# Fitting a nanobody to a putative Pseudomonas phage regulatory protein

The target is a putative phage regulatory protein from Pseudomonas, possibly a single domain of it: MTPIEKLVDFFGGQTKTALALDVSQAAVSYWVAGIHPMGAEKAFRAEELTGGQITARELCIRQKQPQSAA

The starting binder is a nanobody (VHH): EVQLVESGGGLVQPGGSLRLSCTASGMISYIFLMGWYRQAPGNQRELAATIFSSGMTKYADSVKGRFTISRDKNTVYLQMNSLKPEDTAVYYCHLLVFSGRYGAAAYWGQGTQVTVSS

Structure prediction before any mutation:
């Protein structure tokens, strides 16, 4: 799974991810589709909320294909 | 403002059971989820179990079928059965609360040691 897919799984779905990060579900869907990377502010927030399970660095990197999280 | 108090850790033989508890106190508006992380010496901290406000649960593959997370109001429990030496770790309580228009806020317990050894 991509870093953003892991993040969505962590929060339990795109709607819950949007609520946790205070963004629209559309923004989350664009992240999952690879249309836009997460902005740095939200990426660091996600790292904090997940206790480092998903890092801001890996969330900010544009993802076009499946890769292992580091 | 929010305080997490953990208990229930200890030393147990392989195959044994322990029950961890974590009580959240203070001004808590809405609990998004509660969970348990664990960190063994030399390893990264990993998520073991999560319970959402809906009552939905998720588990790491390494603990499925052996651990059960449950919640009663502001207290989360982790029932750990069929314990193995590889379950030895410090277990941390995790709380995400919904903080209105700013999304979630995270709180962490102090950690409680679980040791599984003959």
């Amino acid at each position: 799974m991509t870093p953003i897919e892991k993040l969505v799984d962590f929060f339990g779905g795109q709607t819950k991810t949007a609520l946790a990060l205070d963004v629209s579900q559309a923004a989350v869907s664009y992240w999952v589709a690879g249309i836009h990377p997460m902005g740095a502010e939200k990426a660091f927030r996600a790292e904090e909320l997940t206790g480092g399970q998903i890092t801001a660095r890996e969330l900010c990197i544009r993802q076009k294909q499946p890769q292992s999280a580091a | 403002e929010v305080q997490l108090v953990e208990s229930g850790g200890g030393l147990v033989q392989p195959g044994g059971s322990l029950r961890l508890s974590c009580t959240a106190s203070g001004m808590i508006s809405y609990i998004f989820l509660m969970g348990w992380y664990r960190q063994a010496p030399g390893n990264q901290r990993e998520l073991a179990a999560t319970i959402f406000s809906s009552g939905m649960t998720k588990y790491a593959d390494s603990v499925k079928g052996r651990f059960t997370i449950s919640r009663d109001k502001n207290t989360v429990y982790l029932q750990m059965n069929s314990l193995k030496p590889e379950d030895t770790a410090v277990y941390y309580c995790h709380l995400l609360v919904f903080s209105g228009r700013y999304g979630a806020a995270a709180y962490w317990g102090q950690g409680t040691q679980v040791t599984v050894s003959s």

The site on the target is mostly helical. It combines nonpolar Phe10, Phe11, Leu19, Ala20 and Leu49 with basic Lys16 and Arg45, acidic Asp9 and Glu48, and polar Thr50. Loops contribute Gly12, Asp22, Gly51 and Gln53.

Residues are numbered sequentially along each chain, not by an antibody scheme, and every replacement is in the binder. All structures and binding effects here are computed, and only experiments could confirm them.

## CDR1, CDR2 and the target's aromatic patch

What does Phe32Ile/Phe52Ile do, when Phe32 in CDR1 rests against target Phe11, Lys16 and Ala20, and Phe52 in CDR2 against target Phe11 and Gly12? The design ranks lower than the start, which remains the current lead. Both isoleucines only graze the target, suggesting that they fill the space less well. Binder Leu33 gains contact with target Phe10, while binder Arg45 loses its backbone hydrogen bond to target Gln53.

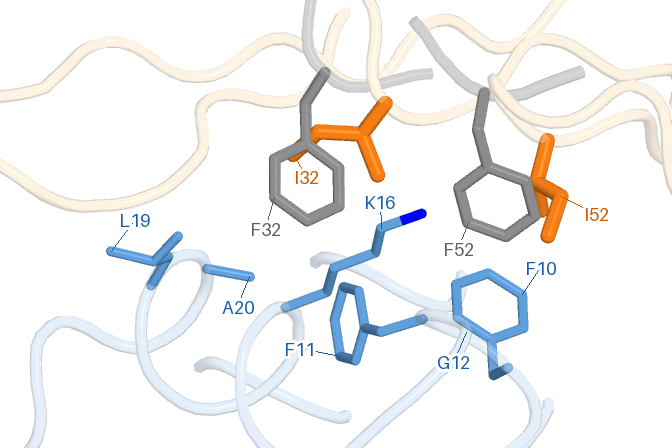
Phe32Ile/Phe52Ile near target Phe11, Gly12 and Lys16, with old side chains gray, new ones orange and target residues blue. Throughout, dashed lines are the polar contacts of just the one model drawn; the description keeps to bonds found in a majority of the models.

## CDR3 along target Leu19, Asp22 and Leu49

Binder His94 hydrogen-bonds to the backbone of target Leu49, Phe98 brushes target Leu19, and Arg101 and Tyr102 skim target Asp22. How does His94Leu/Phe98Trp/Arg101Gln/Tyr102Lys fare? It scores far below the current lead, and no reliable binding pose emerges. Leucine cannot make the histidine's hydrogen bond, but any of the four replacements could contribute.

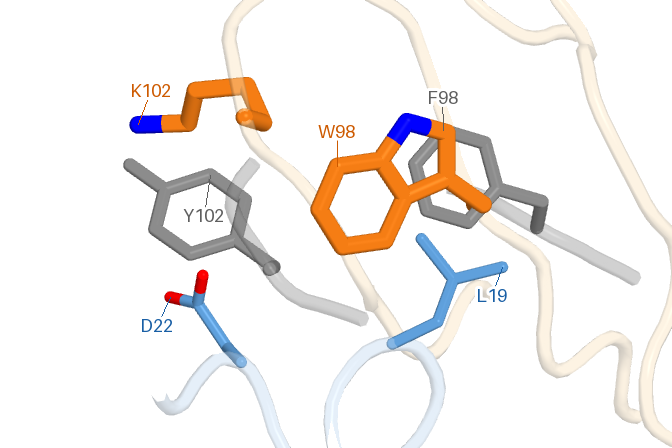
Phe98Trp and Tyr102Lys beside target Leu19 and Asp22.

What about Tyr102Ile alone, at that glancing contact with target Asp22? It too ranks far lower, and the binder's placement is uncertain. So light a contact does not explain so large an effect.

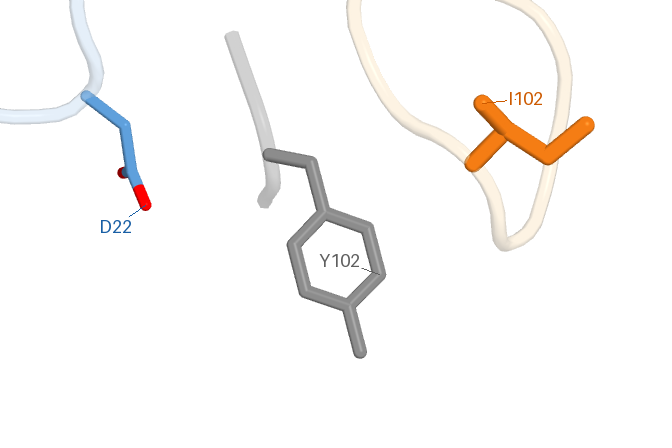
Tyr102Ile laid onto the earlier pose, near target Asp22.

## CDR contacts from target Asp9 to Ala20

Lys58 in CDR2 forms a salt bridge with target Asp9 and hydrogen-bonds to its backbone. What follows from Lys58Ser? The design scores about level with the current lead and is not kept. Serine makes no lasting contact, so these bonds seem to add little, perhaps because water competes for them.

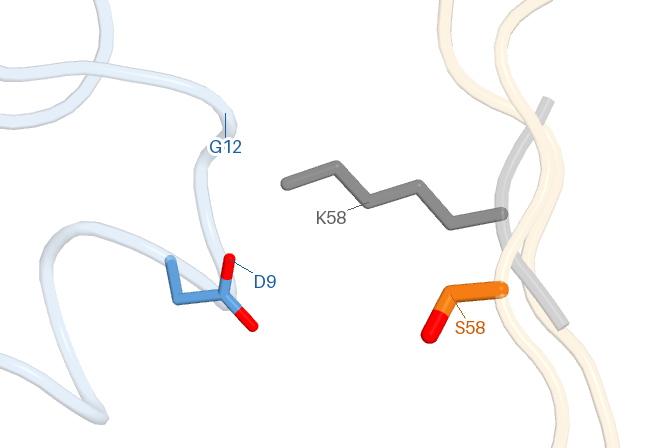
Lys58Ser near target Asp9 and Gly12.

How does Phe32Tyr/Leu96Asp compare, given that Phe32 lies against target Phe11, Lys16 and Ala20, and Leu96 in CDR3 against target Phe11 and Leu49? It is predicted to bind far worse, with no dependable pose. Burying a charge among nonpolar side chains is a likely cause, though the tyrosine's effect cannot be separated.

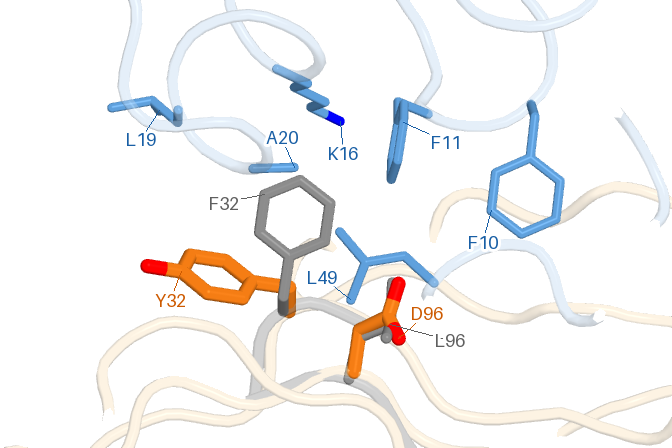
Phe32Tyr/Leu96Asp laid onto the earlier pose, with target Phe11, Lys16, Ala20 and Leu49.

What happens with Tyr30Asn/Phe32Asn, which changes that same phenylalanine and a CDR1 tyrosine with no stable target contact? The ranking is essentially unchanged, and the current lead stays. Asn30 makes no steady contact either, and Asn32 just reaches target Phe11 and Lys16. The ring at binder position 32 appears dispensable here.

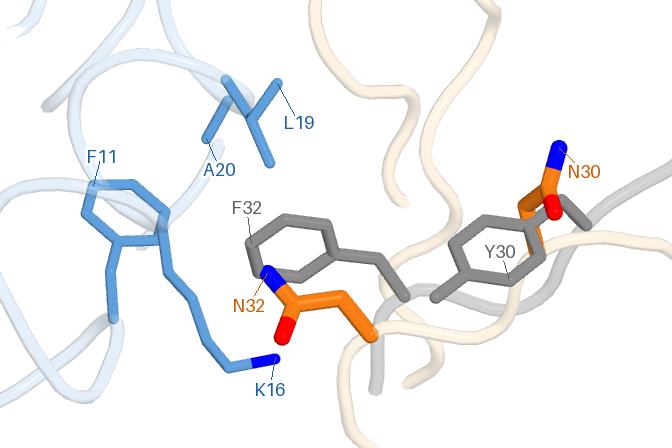
Tyr30Asn/Phe32Asn near target Phe11, Lys16 and Ala20.

In CDR2, Phe52 sits against target Phe11 and Gly12, while Ser53 has no steady partner. Where does Phe52Asp/Ser53Asp land? It scores far above the start and becomes the current lead. Asp53 forms a salt bridge with target Lys16, which Asp52 touches lightly and binder Phe32 no longer packs against. Binder Leu33 and Leu96 gain contact with target Phe10, and binder Tyr37 with target Gly51. Pairing negative charge with the lysine probably helps, although neither replacement is tested alone.

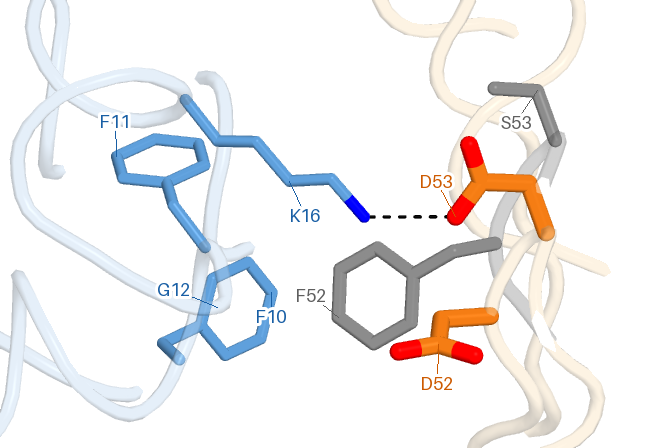
Phe52Asp/Ser53Asp with target Phe10, Phe11, Gly12 and Lys16.

With binder Asp52 at the edge of target Lys16 and binder Phe98 against target Leu19, what does Asp52Trp/Phe98Tyr bring? It underperforms the current lead in silico. Trp52 meets target Phe10 and hydrogen-bonds to its backbone, and Tyr98 keeps the leucine contact. However, binder Tyr37 loses packing against target Thr50, and binder Lys58 its hydrogen bond to target Asp9. These losses and the missing charge may outweigh the gains.

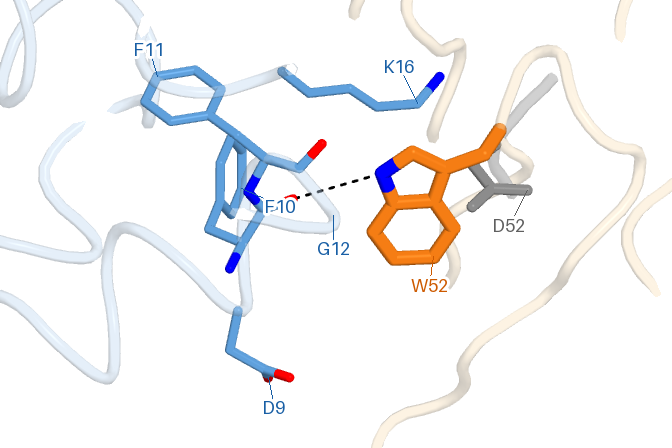
Asp52Trp beside target Asp9, Phe10 and Lys16.

## Along CDR3

Binder Val97 has no steady contact with the target, so what should we expect of Val97Asp? The design ranks higher and becomes the current lead. Asp97 has no steady partner either, so direct contacts do not explain the gain. The effect may be indirect, since binder Phe98 now packs more broadly and binder Asp52 forms a salt bridge with target Lys16.

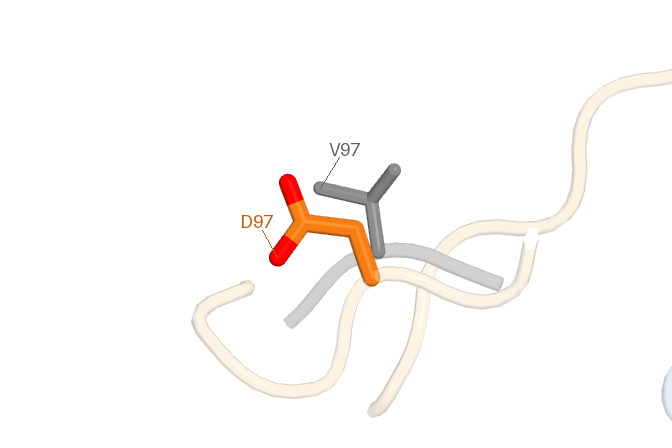
Val97Asp, with no target residue close enough to be drawn.

What does Phe98Ile do to a ring that spans target Phe11, Lys16, Leu19 and Ala20? The result is far inferior by the score. Isoleucine retains only target Leu19 and Ala20, and binder His94 loses its hydrogen bond to target Leu49. The broad, flat ring seems better able to cover this patch.

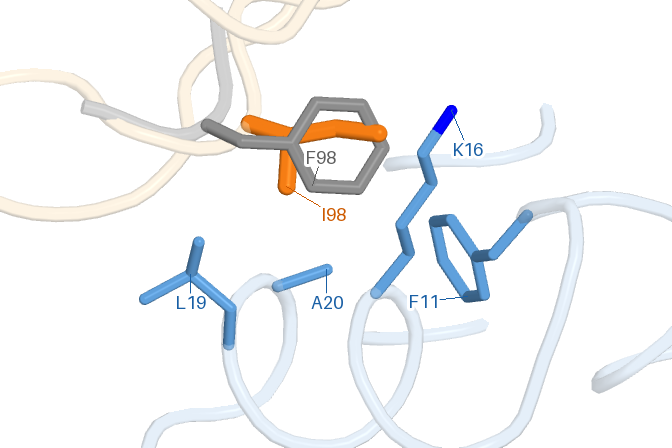
Phe98Ile against target Phe11, Lys16, Leu19 and Ala20.

How does Tyr102Ile behave in the current lead, where the tyrosine still only skims target Asp22? It scores below that lead. Ile102 brushes target Asp22 and Arg45, and the contacts again leave the preference for tyrosine unexplained.

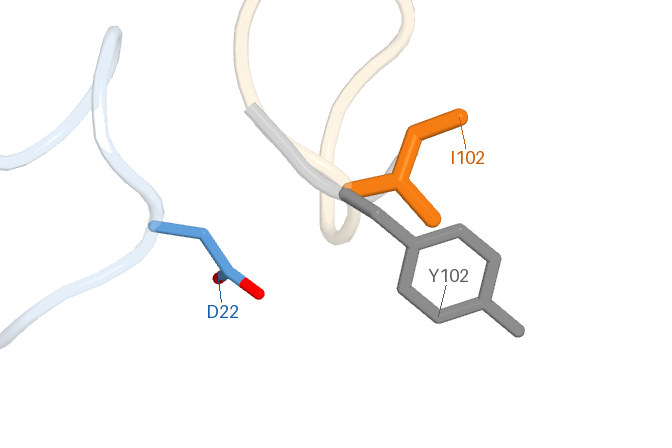
Tyr102Ile near target Asp22.

And what of His94Asp, at the hydrogen bond to the backbone of target Leu49? Predicted binding is far worse, and the complex has no trustworthy pose. Charged aspartate cannot donate a hydrogen bond as histidine can, which may be the difficulty.

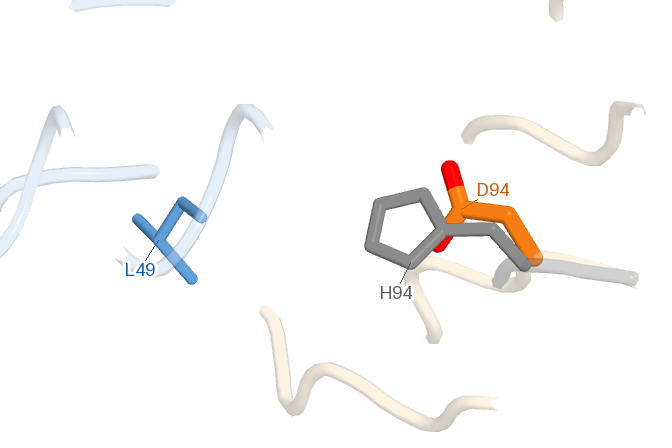
His94Asp laid onto the earlier pose, beside target Leu49.

## The CDR loops across the site

Binder Lys58 bonds to target Asp9. Binder Tyr102 grazes target Asp22, Gly103 skims target Leu19, Ala20 and Asp22, and Ala106 brushes target Leu49. What comes of Lys58Leu/Tyr102Gly/Gly103Asn/Ala106Val? It ranks far below the current lead. Leu58 settles against target Phe10 and Val106 against target Leu49, while Gly102 keeps a faint contact and Asn103 has no steady one. Altered CDR3 shape might outweigh the added packing.

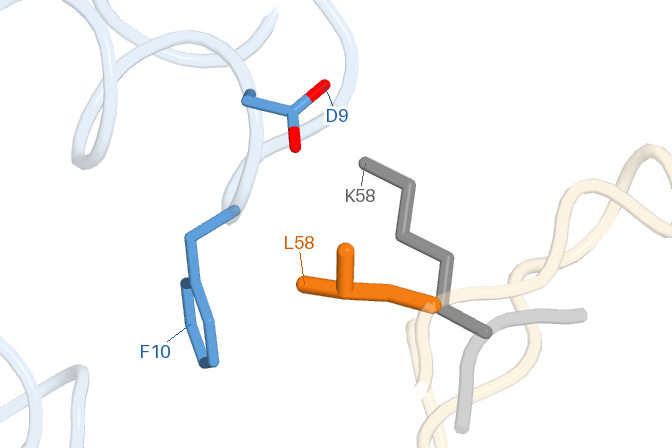
Lys58Leu beside target Asp9 and Phe10.

Binder Ala104 nestles against target Ala20 and Leu49, and its backbone hydrogen-bonds to target Ala20 and Arg45. Leu33 in CDR1 meets target Phe10, while binder Tyr102 and Ala105 graze target Asp22 and Arg45, respectively. How does Leu33Ile/Tyr102Ile/Ala104Gly/Ala105Ser perform? It underperforms heavily in silico. Gly104 keeps the hydrogen bonds but loses the packing, Ile33 shifts to target Phe11, and binder Leu47 leaves target Phe10. The missing methyl group may compound the cost already seen for Tyr102Ile.

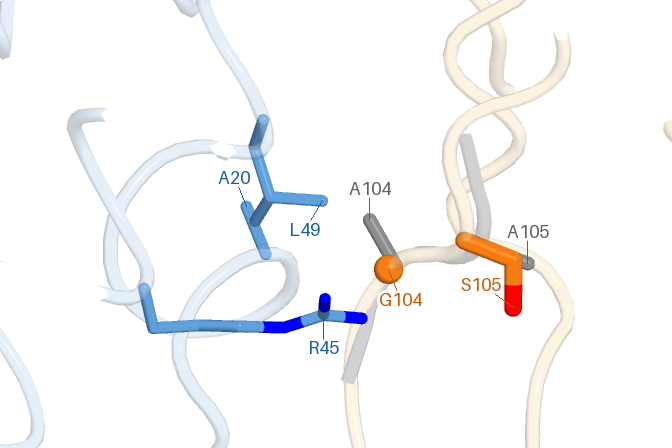
Ala104Gly and Ala105Ser with target Ala20, Arg45 and Leu49.

What about Asp52Ser/Phe98Tyr/Tyr102Phe/Gly103Tyr, which alters a salt-bridge partner of target Lys16, the ring spanning target Phe11 to Ala20, and light contacts around target Asp22? The design scores far below the current lead. Ser52 and Tyr103 find no steady partner, Tyr98 rests only on target Leu19, and binder Ala104 loses its bond to target Arg45. Several of these losses probably contribute.

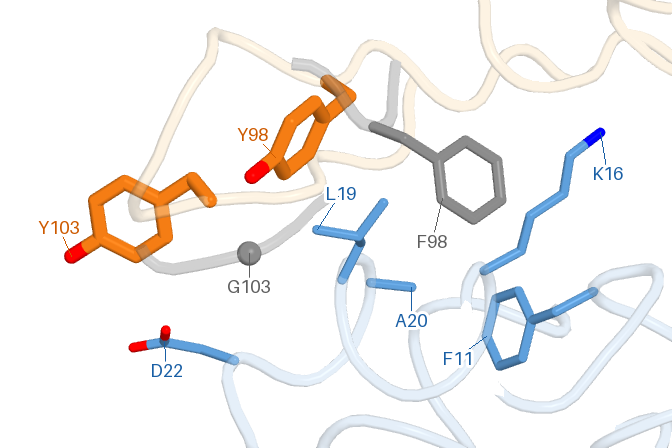
Phe98Tyr and Gly103Tyr near target Phe11, Lys16, Leu19 and Asp22.

Take binder Leu33 on target Phe10, Lys58 paired with target Asp9, Phe98 on its broad patch, and Ala105 skimming target Arg45. Where does Leu33Ile/Lys58Asn/Phe98Ile/Ala105Ser rank? It ranks lower than the current lead. Ile33 reaches target Phe10 and Phe11, but Asn58 disengages and Ile98 covers only target Leu19 and Ala20. Binder Leu47 loses target Phe10, and binder His94 its hydrogen bond. Phe98Ile is the likely burden, and because it costs more alone, the other replacements may partly compensate.

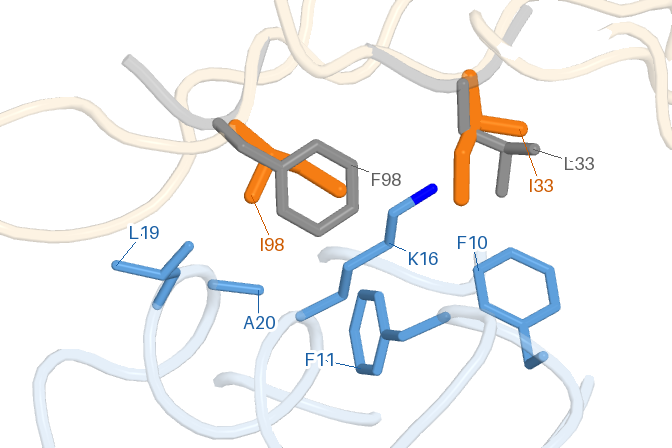
Leu33Ile and Phe98Ile with target Phe10, Phe11, Leu19 and Ala20.

What does Asp53Met/Ala105Pro do, at a salt bridge to target Lys16 and a faint contact with target Arg45? It is predicted to bind far worse and cannot be placed with confidence. Methionine removes the charge, and proline could distort the backbone beside binder Ala104, so either might be responsible.

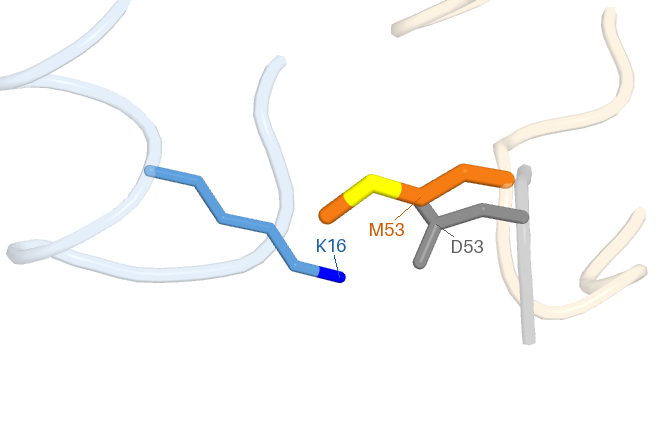
Asp53Met near target Lys16.

Binder Leu33 contacts target Phe10, Met56 in CDR2 has no steady partner, Leu96 lies against target Phe10, Phe11 and Leu49, and Ala106 grazes target Leu49. How does Leu33Ile/Met56Arg/Leu96Ile/Ala106Pro compare? It outperforms the current lead in silico and takes its place. Ile33 covers both target phenylalanines, Arg56 hydrogen-bonds to the backbone of target Asp9 and Phe10, Ile96 keeps target Phe10 and Leu49, and Pro106 rests on target Glu48 and Leu49. Binder Leu47 loses target Phe10, and binder Lys58 its hydrogen bond to target Asp9. The added contacts plausibly outweigh those lost, but no single replacement can be credited.

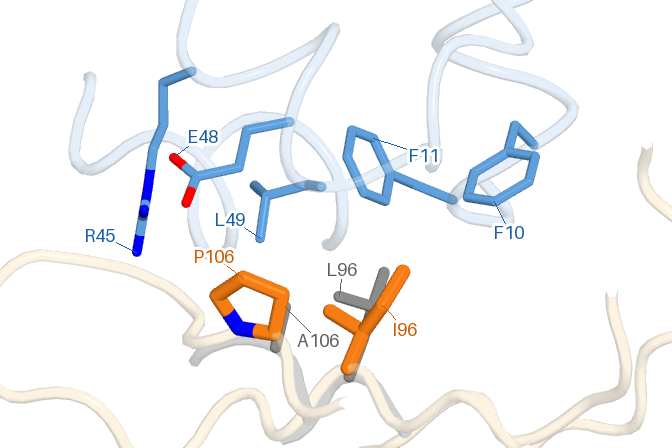
Leu96Ile and Ala106Pro with target Phe10, Phe11, Glu48 and Leu49.

What follows from Phe98Met/Ala104Asp, where the ring covers target Phe11, Lys16 and Ala20, and the alanine engages target Ala20, Arg45 and Leu49? The design is far inferior by the score. Met98 loses target Ala20, and Asp104 keeps only the backbone bond to target Arg45. Aspartate may be too large and polar for the alanine's niche.

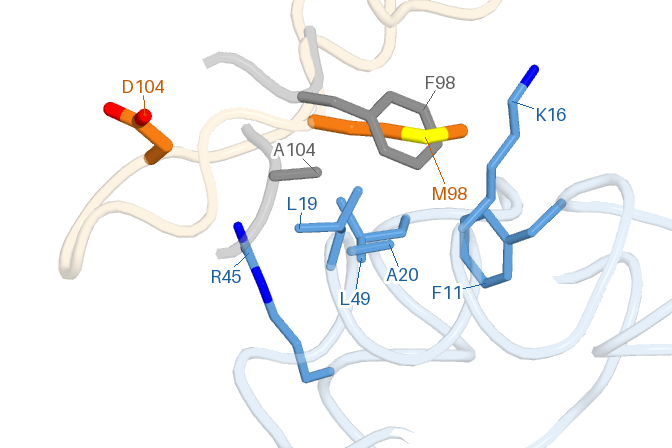
Phe98Met/Ala104Asp near target Phe11, Lys16, Ala20, Arg45 and Leu49.

## The whole interface

The best design carries Leu33Ile/Phe52Asp/Ser53Asp/Met56Arg/Leu96Ile/Val97Asp/Ala106Pro. It ranks far above the start, and its interface is predicted with confidence.

Its sequence is: EVQLVESGGGLVQPGGSLRLSCTASGMISYIFIMGWYRQAPGNQRELAATIDDSGRTKYADSVKGRFTISRDKNTVYLQMNSLKPEDTAVYYCHLIDFSGRYGAAPYWGQGTQVTVSS

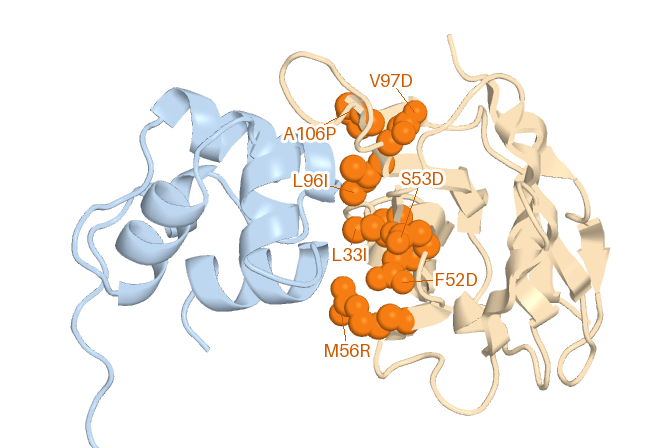
The final complex, with the target pale blue, the binder pale orange and side chains that differ from the start as orange spheres.

So what does this target want from a binder? The predictions favor aspartates at binder positions 52 and 53 facing target Lys16, and phenylalanine at 98 across target Phe11, Lys16 and Ala20. As a group, they favor binder Ile33, Ile96 and Pro106 over target Phe10, Phe11 and Leu49, with binder Arg56 bonding to the target backbone. A small alanine at 104 fits between target Ala20 and Leu49, while framework Tyr37, Leu47 and Trp108 cover target Thr50, Gly51 and Gln53. Binder Asp97 and Tyr102 are preferred for reasons their own contacts do not reveal.

The predictions argue against replacing binder Phe98 or Tyr102, removing the CDR2 aspartates, or exchanging binder His94 for aspartate. Aspartate at 96 or 104 also looks unfavorable, though each is seen only alongside another replacement. Within the contact surface, they favor negative charge beside the target's lysine and nonpolar side chains over its hydrophobic patches.